Swapping side chains on a minibinder for a Sphingomonas response regulator

The target is a response regulator receiver domain-containing protein from Sphingomonas.

Target sequence: MADTAAFILLVEDDPDISAITTIALHLDPGFTVTSMRTATDALQHLRLCPRPDLILVDNNLPDMEGVSLVNAIAALLEEPPPIAFITAAHRAADRQRFEAAGAAGVIAKPFDPIGLAAEVRALLSRAGAVHADRSTR

Starting binder: NKSEELRELQDRFDELKNRFNKLRGRVKSKEYKYMFLRIAKRLKRQFEELGGPSDEFDELIREVKIFIKQ

Backbone model:
Amino acid sequence: MADTAAFILLVEDDPDISAITTIALHLDPGFTVTSMRTATDALQHLRLCPRPDLILVDNNLPDMEGVSLVNAIAALLEEPPPIAFITAAHRAADRQRFEAAGAAGVIAKPFDPIGLAAEVRALLSRAGAVHADRSTR
Amino acid sequence: NKSEELRELQDRFDELKNRFNKLRGRVKSKEYKYMFLRIAKRLKRQFEELGGPSDEFDELIREVKIFIKQ
Repeated sequence: MADTAAFILLVEDDPDISAITTIALHLDPGFTVTSMRTATDALQHLRLCPRPDLILVDNNLPDMEGVSLVNAIAALLEEPPPIAFITAAHRAADRQRFEAAGAAGVIAKPFDPIGLAAEVRALLSRAGAVHADRSTR
Repeated sequence: NKSEELRELQDRFDELKNRFNKLRGRVKSKEYKYMFLRIAKRLKRQFEELGGPSDEFDELIREVKIFIKQ
């Protein structure tokens, strides 16, 4: 039986990294992954399409820094989905900067392709628990 | 249903195989190459769990192992 269905938006400009990341996420049969290569395309997708359950963002995008994209999404959506970084930038200062921007998590590159889906599932579970508490207000 | 799940796994296998073939002869880190091997082995297990034939997966795994050693 497949795990709970979840829609993941991946923002990654390198098509090889995007493809392998997508394949790694699809090891969880409940995940559906849509990928965008630029922040501009991701924002357009968010305006036109149903809200994903989680957004994975590379900080190094061709048209803006991933932190800037997180801020743009927060300005665009009243209730943005959880956003996590998947990035080579994983020093303590980088992690603090991502967390200050409101990131739900940071996944270091190179990632473990077998464990990636479980990490994302854990992020979704934490966000779901927080959202459920707020929805009872 | 099992038929859709097998098709999805076949699609992921086909994408992995296509990417591996495009990457042959290009310089990539061993870590990146090992990702293909680990994913291929995992897809094989998932495919077998659903009753699918694994011959294609075994062939790709063999090819990836050879390429990693180069």

All structures and binding effects here are computed predictions, not measurements.

What happens when the binder takes R to Y at position 38 and R to L at position 42? The candidate is predicted to impair binding. On the second helix, R38 formed a salt bridge with target D112, and R42 lay against target L27 and I114. The candidate has no reliable pose, so neither swap can be singled out.

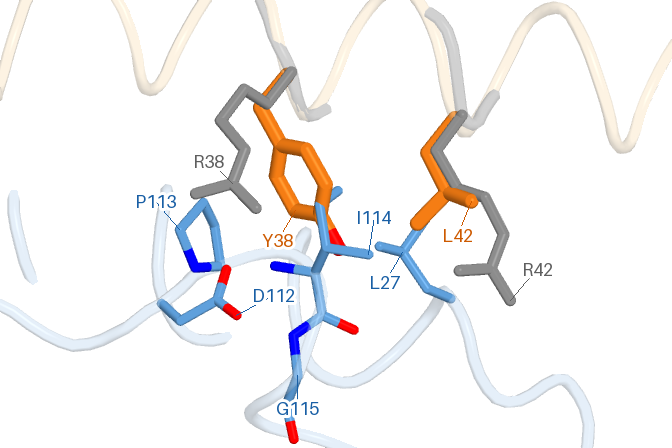
R to Y at 38 and R to L at 42, overlaid on the earlier pose near target L27, D112 and I114, with old side chains gray, new ones orange and target residues blue. In every panel, a dashed line is a polar contact in that particular model; the text counts only contacts that most of the models share.

How about Y to V at position 32 with L to N at position 43? This is inferior to the start by the score, and its pose is uncertain. Binder Y32 covered target I17 and I20 and hydrogen-bonded to the D16 backbone, while L43 touched target L27. Both swaps plausibly reduce nonpolar contact.

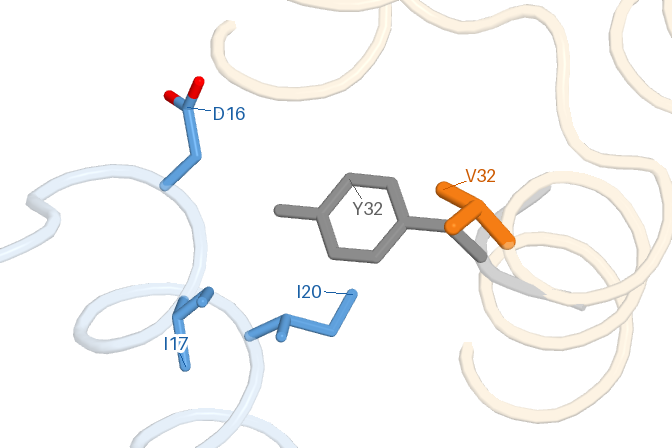
Y to V at 32, overlaid on the earlier pose beside target D16, I17 and I20.

Do K to R at position 28 and E to F at position 31 make a difference? The score hardly moves, and the start remains the running best. The binder's loop loses the K28 salt bridge to target D16. F31 touches target P110 as E31 did, while binder M35 slips off that proline.

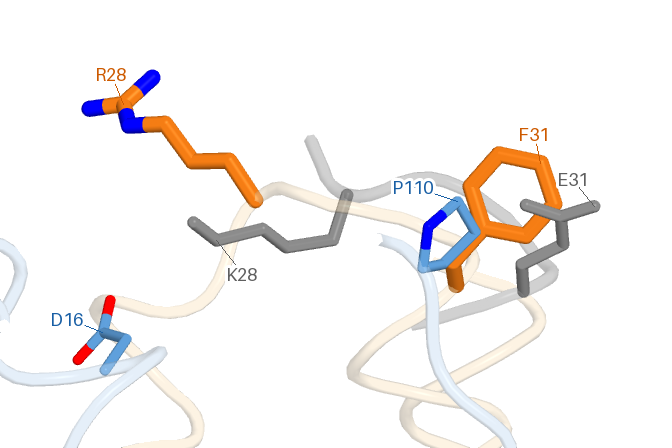
E to F at 31 and K to R at 28, with target P110 and D16.

What of R to Y at position 38, now with L to F at position 43? The modelled interface deteriorates. Aromatic rings replace side chains that met target D112 and L27. They may fit poorly, but no dependable pose emerges to show it.

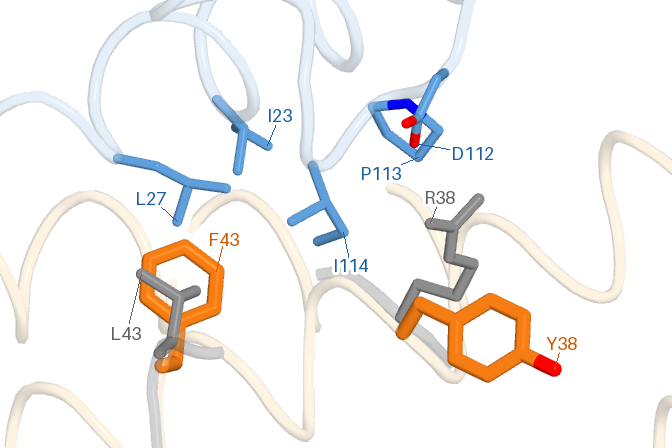
R to Y at 38 and L to F at 43, overlaid on the earlier pose near target L27 and D112.

Next, how do E to I at position 8 and I to E at position 66 fare? They are predicted to improve binding, and the candidate becomes the running best. Neither position had a steady target contact. Now I8, on the first helix, grazes target P29, while E66 on the third still makes none. So faint a contact does little to explain the gain.

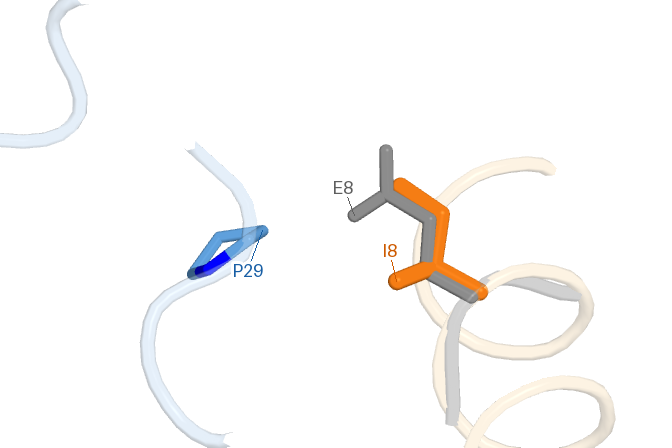
E to I at 8 near target P29, with the old binder overlaid on the new pose.

What follows from E to R at position 31 and I to P at position 39? The candidate is far inferior by the score and cannot be placed with confidence. Binder E31 touched target P110, and I39 nestled among target I20, I23, A24 and P113. Proline lacks the backbone hydrogen a helix needs, making it the likelier culprit, though it is not tested alone.

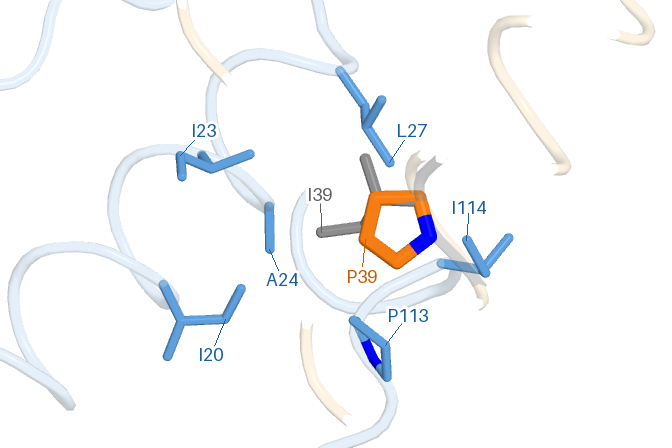
I to P at 39, overlaid on the earlier pose among target I20, I23, A24 and P113.

And R to Q at position 12 with Y to I at position 32? The modelled interface improves greatly, giving a new running best. Binder Q12 keeps the arginine's hydrogen bond to the target H26 backbone and leans on L27. I32 touches target D16 as well as the tyrosine's partners, I17 and I20. Elsewhere, binder I8 settles onto target P29 and R19 reaches target T22, while L43 leaves target L27. The smaller side chains may allow closer seating, but the credit cannot be divided.

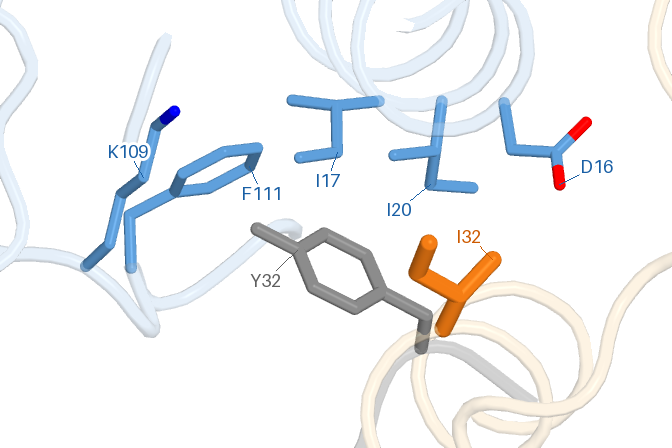
Y to I at 32, beside target D16, I17 and I20.

What comes of I to E at position 8, R to Y at 19, M to Q at 35 and P to N at 53? Together they are predicted to impair binding severely. Binder E8 still meets target P29. Y19 gains a hydrogen bond to target D16 but loses T22, Q35 bonds to the target F111 backbone but loses P110, and position 53 touches nothing on the target. New hydrogen bonds evidently do not guarantee a better design.

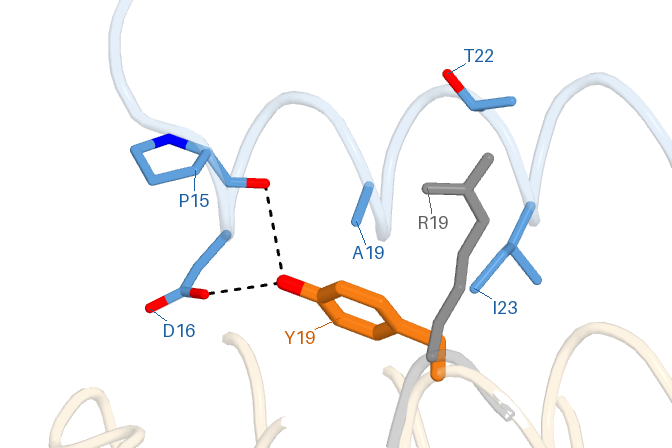
R to Y at 19, with target D16, A19, T22 and I23.

Where do R to I at position 19 and R to D at position 38 lead? The modelled interface deteriorates sharply. Binder R19 stretched across target A19, T22 and I23, whereas I19 reaches only I23. D38 gives up target D112 and P113, keeping just I114. Both replacements may simply be too short.

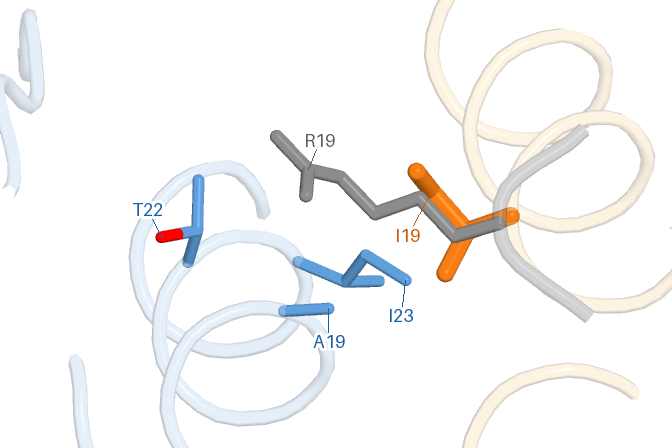
R to I at 19, with target A19, T22 and I23.

Does L to I at position 23 with I to V at position 32 matter? By the score it is about level, and neither swap is kept. The binder's new I23 only brushes target D16, and V32 holds target I20 while losing D16 and I17. Valine is tolerated here, which casts suspicion on the asparagine at 43 that accompanied it earlier, albeit in a different background.

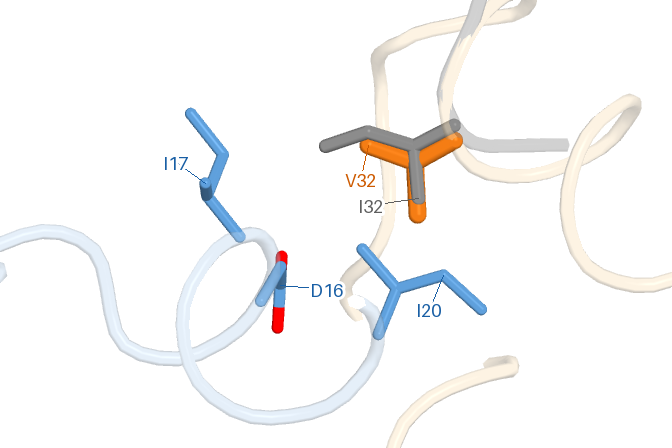
I to V at 32, beside target D16, I17 and I20.

How does the binder take Q to V at position 12, E to T at 15, R to M at 19 and R to T at 26? It is far inferior by the score, with no trustworthy pose. The swaps remove the side chains of Q12 and E15, which hydrogen-bonded to target H26, along with R19 and the loop's R26, which formed a salt bridge with target D16. The combined loss of polar anchors may be too much.

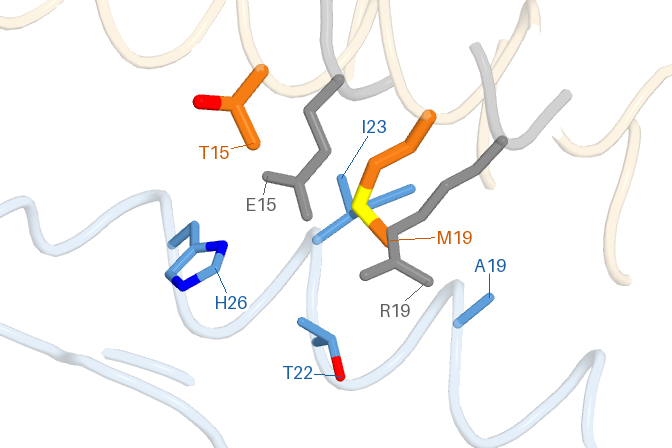
R to M at 19 and E to T at 15, near target A19, T22, I23 and H26.

What about S to E at position 3, E to P at 5, V to I at 27 and R to Y at 42? This candidate is superior by the score, and all four swaps join the running best. Binder positions 3 and 5 make no steady target contact, and I27 only skims target D16. Y42 spans target L27 and I114, where the arginine had come to touch only I114. A ring bridging two nonpolar side chains is a plausible source of the gain, though it is not isolated.

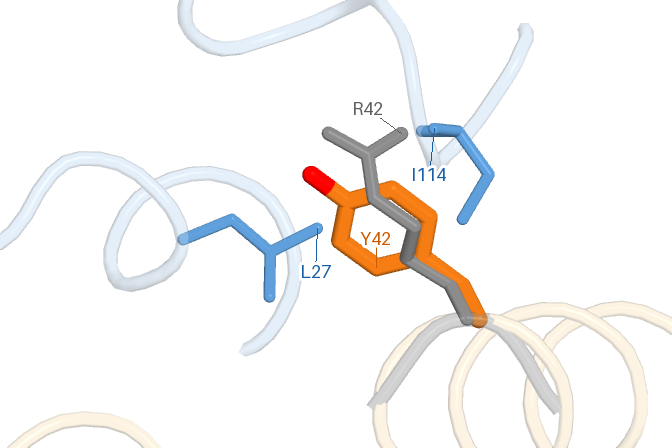
R to Y at 42, with target L27 and I114.

What is the effect of Q to T at position 12, E to R at 15, L to K at 23 and R to Y at 38? They are predicted to impair binding badly, and the pose becomes unreliable. Binder Q12 had bonded to the backbone of target H26 and L27, which a shorter threonine may not reach. E15 had also held target H26, R38 had paired with target D112, and L23 was only peripheral.

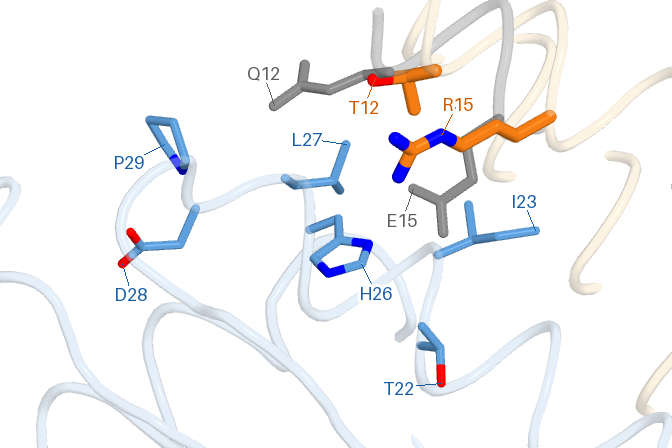
Q to T at 12 and E to R at 15, near target I23, H26 and L27.

And Q to L at position 12, E to A at 15, I to R at 32 and L to F at 43? The modelled interface deteriorates heavily, leaving no convincing pose. The binder's new L12 and A15 side chains cannot hydrogen-bond, and R32 brings a charge to the site that faced target I17 and I20. Either could be costly, while L43 had only a glancing contact with target L27 to lose.

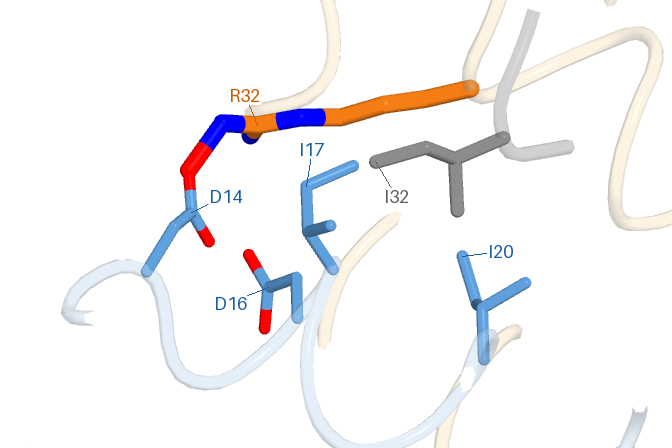
I to R at 32, near target D16, I17 and I20.

How do E to R at position 15 and L to F at position 23 perform as a pair? By the score they are far inferior. Binder R15 still hydrogen-bonds to target H26 but no longer rests against it or I23. F23 settles on target A19, which binder R19 loses. The hydrogen bond alone does not seem to be enough.

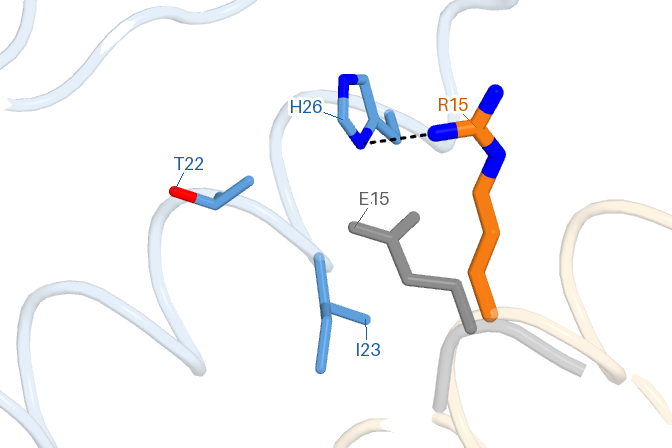
E to R at 15, with target T22, I23 and H26.

What do L to I at position 16, R to W at 26, I to M at 32 and Y to F at 42 bring? They are predicted to impair binding greatly. Binder I16, M32 and F42 keep their predecessors' partners, but W26 trades the salt bridge with target D16 for a faint touch. Binder Q12, E15 and R19 each lose a packing contact too, suggesting that the first helix sits less snugly.

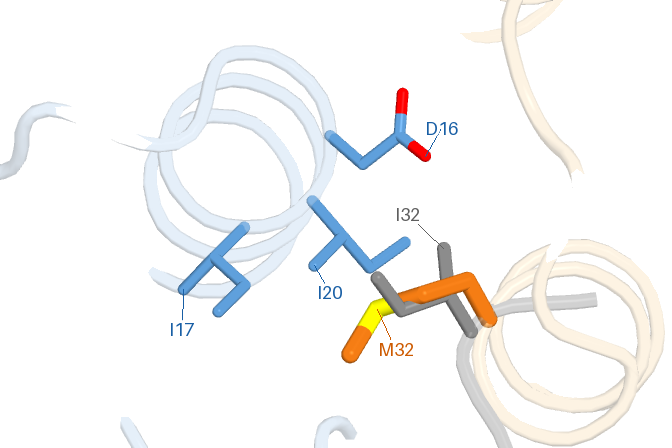
I to M at 32, beside target D16, I17 and I20.

Is there any effect from A to G at position 40 and P to N at position 53? The modelled interface is essentially unchanged, and the running best stands. Neither binder position makes steady contact with the target, before or after.

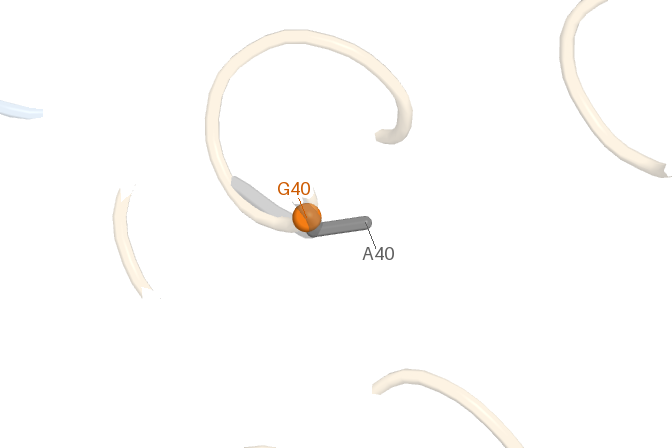
A to G at 40, with no target residue close enough to draw.

What happens with M to Q at position 35 and R to E at position 38? The score stays about the same, so neither is adopted. Binder Q35 keeps target I20 and P113, loses P110 and bonds to the F111 backbone. E38 still lies on target P113 but puts a negative charge beside D112, and binder I39 regains target A24. The salt bridge therefore looks dispensable, at least alongside Q35.

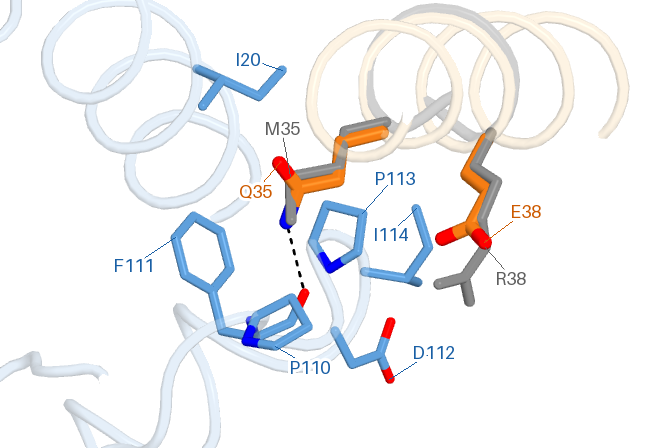
M to Q at 35 and R to E at 38, with target I20, F111, D112 and P113.

The best design overall carries E3, P5, I8, Q12, I27, I32, Y42 and E66. It is far superior to the start by the score, and its interface is predicted with confidence.

Final binder: NKEEPLRILQDQFDELKNRFNKLRGRIKSKEIKYMFLRIAKYLKRQFEELGGPSDEFDELIREVKEFIKQ

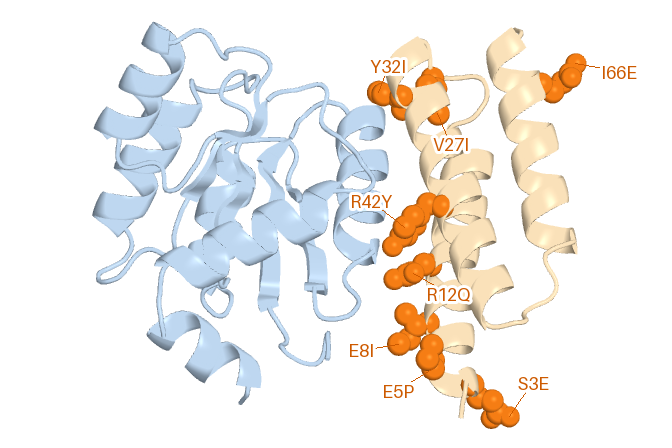
The final complex, with the target pale blue, the binder pale orange and side chains that differ from the start as orange spheres.

So what does this target want? The predictions favor a nonpolar center, with binder L16, I32, M35, F36 and I39 covering target I17, I20, I23 and P113, and Y42 bridging target L27 and I114. Position 32 suits a branched nonpolar side chain, and 35 can accept glutamine. Around that center they favor Q12 bonding to the target H26 and L27 backbone, E15 holding target H26, a long R19 across target A19 and I23, and R26 paired with target D16. Binder R38 pairs with target D112, though glutamate is tolerated there together with Q35.

The predictions disfavor candidates that strip the polar side chains from binder positions 12, 15 and 26, shorten 19, or carry arginine at 15 or 32, tyrosine or aspartate at 38, or proline at 39. Every swap came with others, so these preferences are inferences from combinations.